Designing a nanobody against the ferric uptake regulation protein

The target is a bacterial ferric uptake regulation protein, which controls genes in response to iron.

Target sequence: MRHDAVIALLTRHGIQPSAQRVAVADYVLFTDEHPSADRVFAKVRKVLPVLSRATVYNTLNLLVRKGLLRELVLAEGKVVFDPKLERHHHFVDEATGRIFDVPWEALEVRKVTDLEDFEVAEYQVVLRGRRAQRRK

Starting nanobody: QVQLQESGGGLVQAGGSLRLSCAASGSTFRISYMGWYRQAPGKLRELVAAIIRNGITYYADSVKGRFTISRDNAKNTVYLQMNSLKAEDTAVYYCNAEYKRGGTDYSYWGQGTQVTVSS

Backbone model:
């Protein structure tokens, strides 16, 4: 049962598994979406009406700090959350606002390790544009 | 619709090893959670190990360091490698998979495979 696994994961990482925290984690860790904190709140309060926005932000930040969730900062400071921990890139469809995963191997970023002044720990590419119509 | 089939159970002496397999068939592309549970006679079913869609794993304290869960997405199969088996590991082992469709969570269980550890 997914719910049991969520409780166990939170507990192992030192997060007390309150009903609100479990509900937030159950949504965000298993979603295919890249939700903002407001999107997480809107989705989870449908099943847990007593949910507070403060608990949502606190829980999301805890999950990021514990390595269970990634935070992605988009253009204009918009922040979304990504449960996919494997490295990948993103495409933002500006017509719809949808975010798509782009496989890491689909793009090549050259000379990242050649930057003499920096020890690069990670990088990612955010592509912006409009989704192509495949049958064209 | 998902069907799950466990295999690899059997009788083994304490200290031995077994590898359980759970093959998923049907509409498997949306499975976000796969876990192994076990149930000894007269006891509640308990979570043993789990792997979620993005590779996060969980192990019960009683099996950590001895059991390893892994997933082969190409074969839609999850494995439980069970090493250093103890008598208290004797149980029926069940595979569980869950996926989300239209905002609804669906849960599927296999029929179970018996693991018996003799002293």
């Amino acid at each position: 049962m997914r719910h049991d696994a969520v409780i166990a994961l939170l507990t192992r990482h030192g997060i007390q598994p309150s009903a609100q925290r479990v509900a937030v984690a159950d949504y965000v860790l298993f979603t295919d979406e890249h939700p903002s904190a407001d999107r997480v709140f809107a989705k989870v309060r449908k099943v847990l009406p007593v949910l507070s926005r403060a608990t949502v932000y606190n829980t999301l930040n805890l999950l990021v700090r514990k390595g269970l969730l990634r935070e992605l900062v988009l253009a204009e400071g918009k922040v979304v959350f990504d449960p996919k921990l494997e490295r990948h890139h993103h495409f933002v469809d500006e017509a719809t606002g949808r975010i798509f995963d782009v496989p890491w191997e689909a793009l090549e970023v050259r000379k990242v390790t050649d930057l003499e002044d920096f020890e690069v720990a990670e990088y990612q590419v955010v592509l912006r544009g409009r989704r192509a119509q495949r049958r064209k | 619709q998902v069907q799950l089939q466990e295999s690899g159970g059997g009788l083994v002496q304490a200290g031995g090893s077994l590898r359980l397999s759970c093959a998923a068939s049907g509409s498997t592309f949306r499975i976000s959670y796969m876990g192994w549970y076990r149930q000894a006679p007269g006891k509640l079913r308990e979570l043993v190990a789990a792997i979620i869609r993005n590779g996060i794993t969980y192990y019960a304290d009683s099996v950590k360091g001895r059991f390893t869960i892994s997933r082969d997405n190409a074969k839609n199969t999850v494995y439980l490698q069970m090493n250093s088996l103890k008598a208290e590991d004797t149980a029926v082992y069940y595979c569980n998979a869950e996926y989300k469709r239209g905002g609804t969570d669906y849960s599927y269980w296999g029929q179970g495979t018996q693991v018996t550890v003799s002293s």

The site combines a helix near the start of the target chain (R2, D4, A5, A8, L9, R12, H13), helical L29 and F30, and loop residues including M1, T31, D32, L68, P83 and L85. Numbering is sequential along each chain, with no antibody scheme applied. All structures and effects on binding come from computer predictions of the interface, and none is measured. Mutations are always in the nanobody, and each mutant is compared with the parent, the best design so far.

1. Problem: Should the combination of S to N at position 32 (CDR1), Y to N at position 59 (CDR2) and E to D at position 98 (CDR3) be avoided?

Solution: No, predicted binding improves greatly, and this mutant becomes the parent. N32 rests against target F30, which serine only grazed, and the backbone of N59 hydrogen-bonds to target R12. The shorter D98 keeps glutamate's contacts with target M1 and R2. Elsewhere, binder R30 gains a salt bridge to target D32, and binder Y37 a hydrogen bond to target D4. This mutant alone cannot apportion the credit.

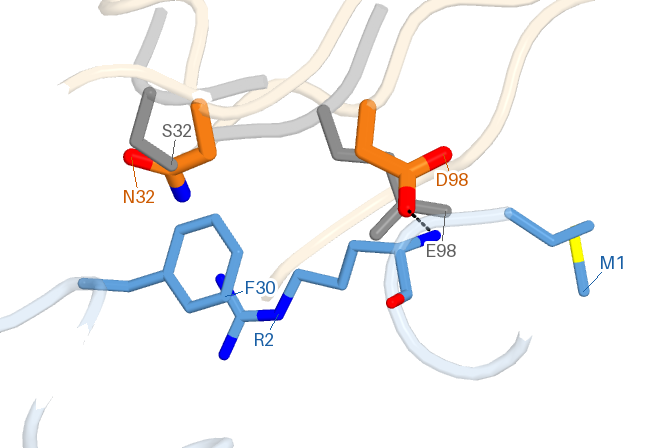
E to D at position 98 and S to N at position 32, with old side chains gray, new ones orange and target M1, R2 and F30 blue. The close-ups each come from a single predicted structure, whose polar contacts are dashed; the text counts only contacts that most of the models share.

2. Problem: How does Y to F at position 33, in CDR1, fare against the parent?

Solution: It is predicted to fare worse, so tyrosine stays. The ring still lies against target M1, R2 and A5 and now reaches F30, but binder N32 loses F30 and binder R30 loses its salt bridge. The missing hydroxyl may help to position this loop.

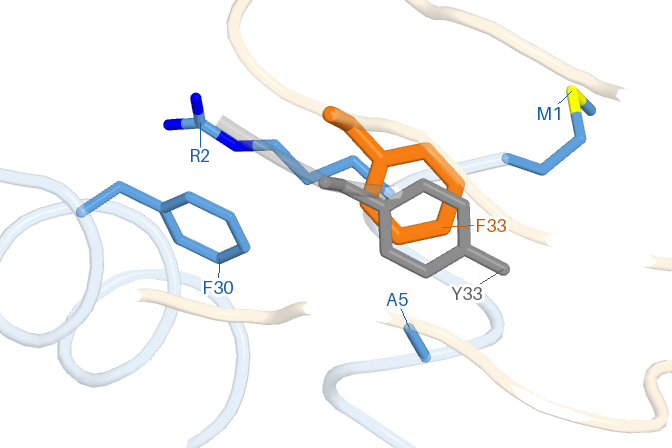
Y to F at position 33, beside target M1, R2, A5 and F30.

3. Problem: Does N to Y at position 59, in CDR2, reduce affinity for the target?

Solution: Yes, predicted affinity falls sharply, and asparagine is kept. This reversal suggests that N59 matters to the first mutant's gain, though the contacts hardly explain why. The backbone hydrogen bond to target R12 survives, while binder N32 slips off target F30 and binder L47 meets target A5.

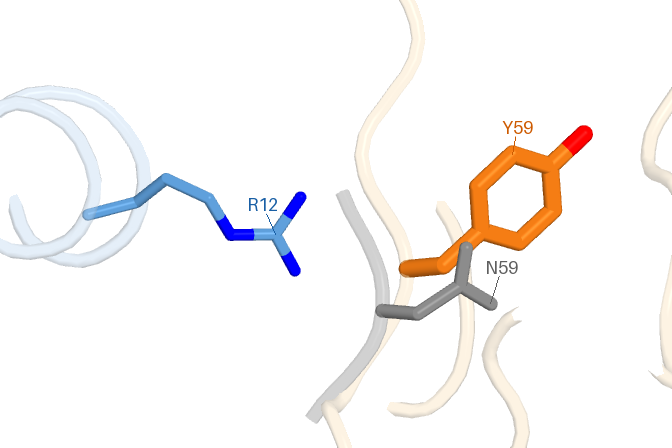
N to Y at position 59, beside target R12.

4. Problem: Would I to L at position 56 and T to S at position 57 (CDR2), with G to S at position 102 (CDR3), make binding worse or better?

Solution: Better, by prediction, and the new parent carries all three. Like isoleucine, L56 nestles among target L9, L68 and L85, a greasy patch suited to a hydrocarbon side chain. Position 57 still only brushes L9, and position 102 makes no lasting contact with either residue in place. Binder N54 loses some packing against target P83. These contacts do not account for the gain.

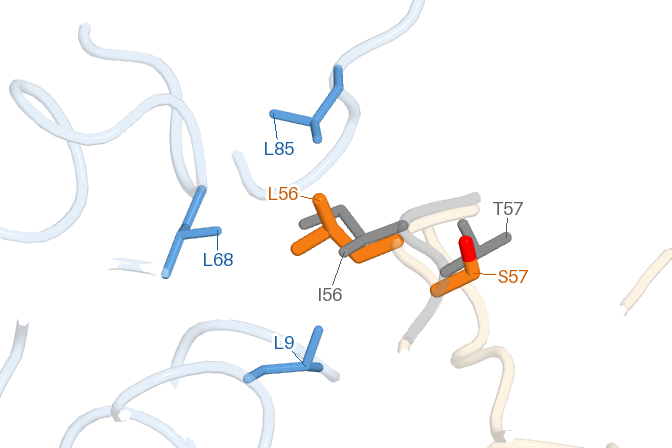
I to L at position 56 and T to S at position 57, with target L9, L68 and L85.

5. Problem: Would S to Y at position 107, in CDR3, help or hurt the interaction?

Solution: Neither, really, in the model, so the parent stands. Both side chains touch target M1. Binder D98 trades a hydrogen bond to the backbone of target R2 for a salt bridge, and binder N59 loses its bond to R12. The large ring seems to fit without adding anything.

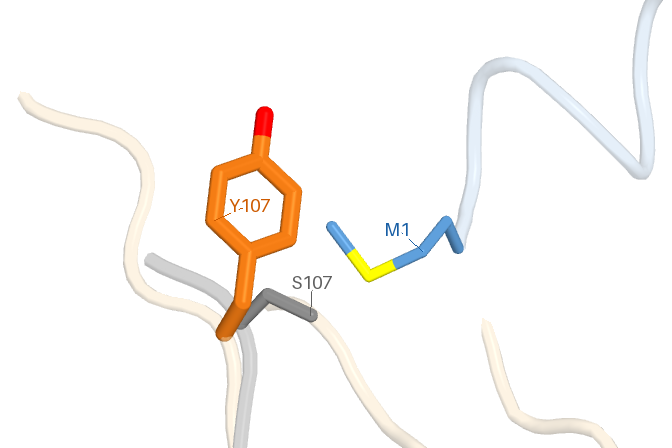
S to Y at position 107, beside target M1.

6. Problem: How does D to I at position 98, in CDR3, affect the thermodynamic favourability of binding?

Solution: Predicted favourability drops steeply, and the mutant is discarded. The parent's aspartate lies against target R2 and hydrogen-bonds to its backbone. With isoleucine, no reliable complex emerges. A nonpolar side chain can neither accept that bond nor complement arginine's charge, which probably explains the loss.

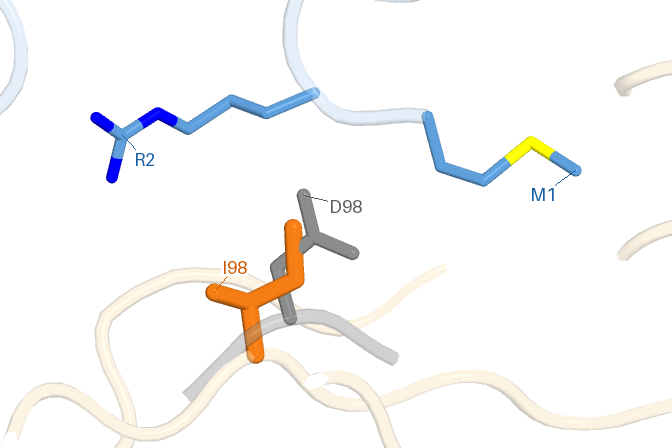
D to I at position 98, with target M1 and R2.

7. Problem: Should Y to Q at position 33 (CDR1), together with I to W at position 52 and Y to R at position 58 (CDR2), be avoided?

Solution: Yes, predicted binding is far worse, with no trustworthy placement on the target. In the parent, which is retained, Y33 covers target M1, R2 and A5 and hydrogen-bonds to M1's backbone. I52 meets target L9, L29 and F30, and Y58 meets A8 and L9. Losing those rings, adding bulk at 52 or putting a positive charge near target R12 could each contribute.

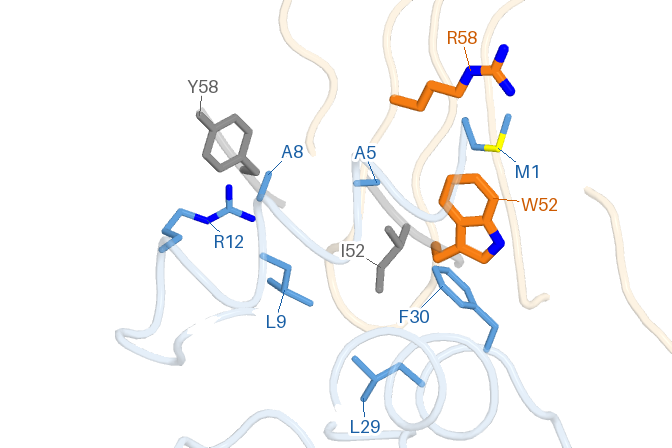
I to W at position 52 and Y to R at position 58, with target residues including A8, L9, R12 and F30.

8. Problem: How does a mutant with Y to K at position 33 (CDR1), L to E at position 56 (CDR2) and D to E at position 98 (CDR3) compare with the parent?

Solution: It is predicted to fare much worse, finds no dependable binding position and is dropped. Lysine replaces the ring beside positively charged target R2, and E56 brings a charge to the patch formed by target L9, L68 and L85. These seem likelier causes than E98, which the starting design accommodates, but none is isolated here.

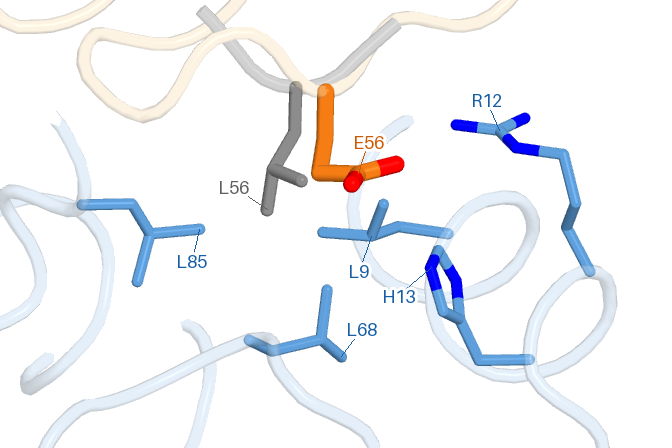
L to E at position 56, with target L9, R12, H13, L68 and L85.

9. Problem: Does N to D at position 96, in CDR3, reduce affinity?

Solution: No, predicted affinity rises, and this mutant becomes the parent. Aspartate keeps asparagine's hydrogen bond to the backbone of target M1, while binder D98 exchanges its bond to the backbone of R2 for a salt bridge. The added negative charge plausibly suits the positive amino terminus of the modelled target and the neighbouring R2.

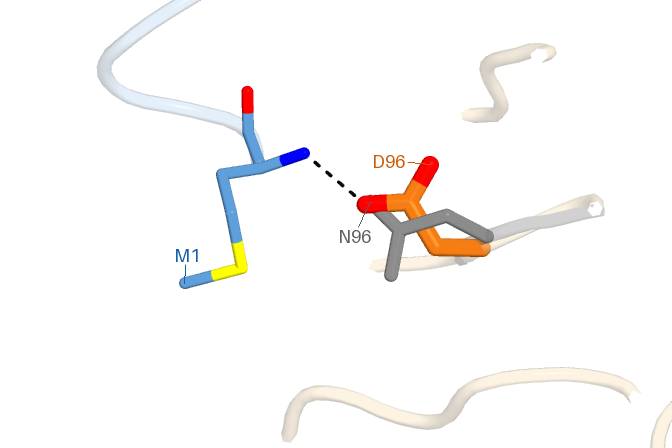
N to D at position 96, beside target M1.

10. Problem: Would I to W at position 52 (CDR2), with D to F at position 98 and D to A at position 105 (CDR3), make binding worse or better?

Solution: Much worse, the model predicts, so the parent remains. W52 adds target A5 and V6 to isoleucine's partners L9 and F30, and F98 touches R2 and F30. However, the salt bridges from D98 and D105 to target R2 vanish, and binder Y33 lets go of M1. The extra nonpolar contact apparently cannot make up for these losses.

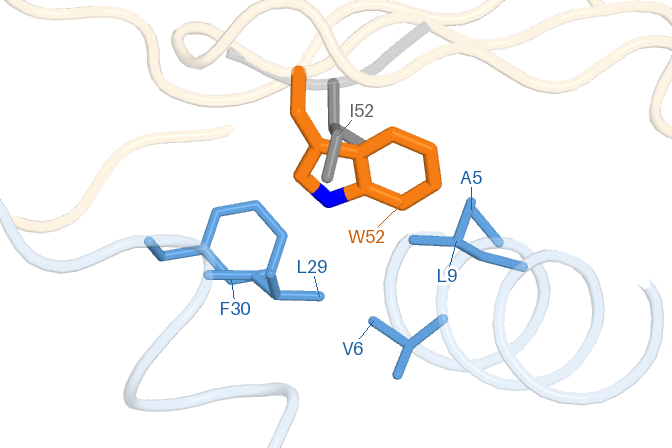
I to W at position 52, with target A5, V6, L9, L29 and F30.

11. Problem: Would Y to I at position 33, in CDR1, help or hurt?

Solution: It is expected to hurt badly, and tyrosine stays. Isoleucine still touches target M1 and R2, but loses A5 and the hydrogen bond to M1's backbone. Binder Y37 also loses its bond to M1, and binder R53 its bond to target T31. Since phenylalanine falls short too, both the ring and the hydroxyl appear useful.

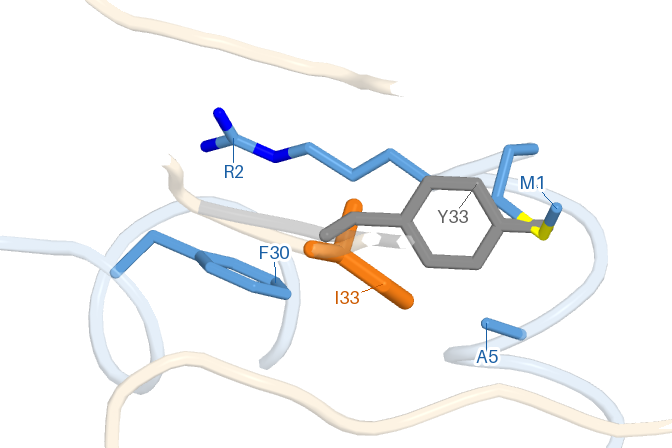
Y to I at position 33, with target M1, R2, A5 and F30.

12. Problem: How is the favourability of binding affected by S to D at position 107, in CDR3?

Solution: It is essentially unaffected in the prediction, and serine is kept. Aspartate sits against target M1, which serine only skims in this parent, and no other contact changes. As with tyrosine, the position seems tolerant.

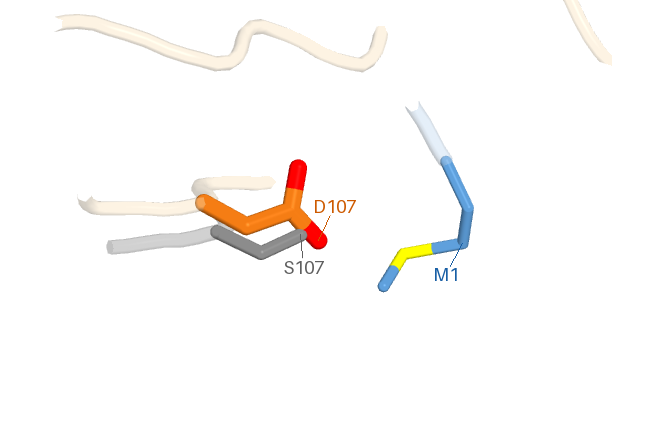
S to D at position 107, beside target M1.

13. Problem: Should I to V at position 52 and N to Y at position 54 (CDR2), plus D to L at position 98 (CDR3), be avoided?

Solution: Yes, predicted binding falls heavily, no convincing complex forms, and the parent stands. Valine offers less surface to target L9 and F30. Tyrosine replaces a compact amide that hydrogen-bonds to the backbones of target L68 and P83. Leucine cannot salt-bridge to target R2, echoing isoleucine at 98, though the blame may be shared.

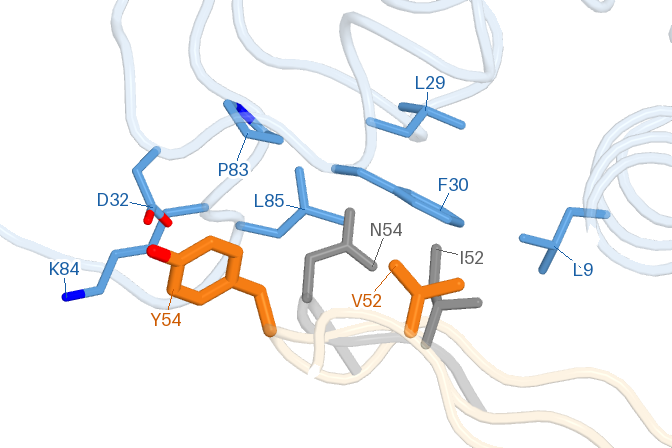
N to Y at position 54 and I to V at position 52, with target residues including L9, F30, P83 and L85.

14. Problem: How do N to T at position 54 and Y to R at position 58 (CDR2), with S to N at position 107 (CDR3), fare together?

Solution: Far worse by prediction, with no credible arrangement of the two proteins, so they are dropped. Threonine may be too short for N54's bonds to target L68 and P83, and arginine may poorly replace the ring against target A8 and L9. Position 107, tolerant of other mutations, is the least likely cause.

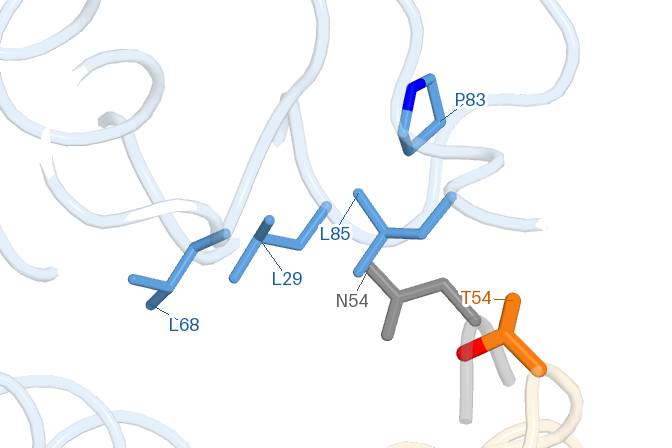
N to T at position 54, laid onto the parent's pose, with target L29, L68, P83 and L85.

15. Problem: Does N to H at position 32 (CDR1), with I to V at position 52 and R to G at position 53 (CDR2), reduce affinity?

Solution: Yes, computed affinity decreases greatly, and the parent is kept. H32 still meets target F30, and V52 still meets L9 and F30. Glycine, however, gives up R53's salt bridge to target D32 and its hydrogen bonds to the backbones of F30 and T31. Binder D98 also loses its salt bridge to R2. Removing R53 is the likeliest cause, although it is not tested alone.

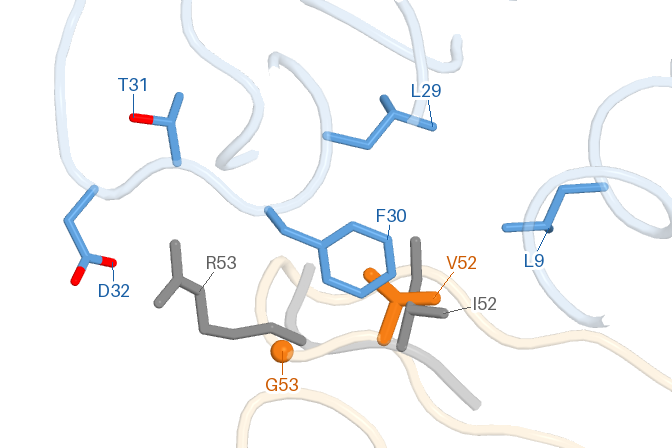
I to V at position 52 and R to G at position 53, with target L9, L29, F30, T31 and D32.

The best design is mutant 9, which carries N32, L56, S57, N59, D96, D98 and S102. It has a confidently modelled interface and is predicted to bind far better than the starting nanobody.

Final sequence: QVQLQESGGGLVQAGGSLRLSCAASGSTFRINYMGWYRQAPGKLRELVAAIIRNGLSYNADSVKGRFTISRDNAKNTVYLQMNSLKAEDTAVYYCDADYKRSGTDYSYWGQGTQVTVSS

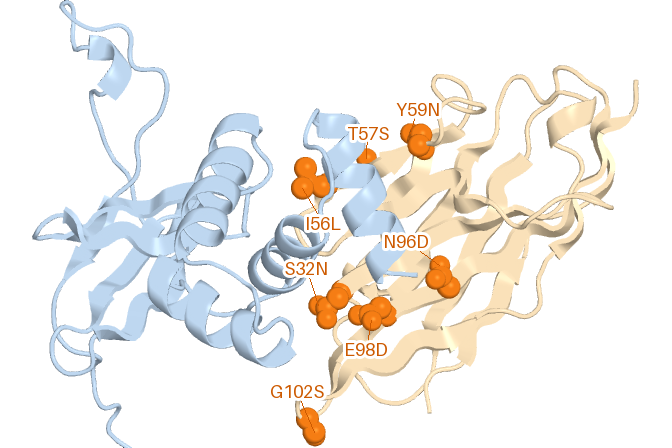
The whole final complex, with the target pale blue, the binder pale orange and side chains that differ from the start as orange spheres.

Against this target, the predictions favor acidic binder residues around target M1 and R2: D96 bonds to M1's backbone, and D98 and D105 pair with R2. They favor tyrosine at 33, with Y37 also bonding to M1, and asparagine over tyrosine at 59. Positions 107 and perhaps 102 contribute little direct grip.

With less certainty, since these positions change only in combinations, they favor I52, L56 and Y58 against the nonpolar surface around target L9, R53 opposite target D32, and N54 against the backbones of L68 and P83. They argue against nonpolar side chains at 98, replacing Y33, and probably charges at 56 or 58. Added contacts alone do not guarantee stronger predicted binding, especially when salt bridges and backbone hydrogen bonds are lost.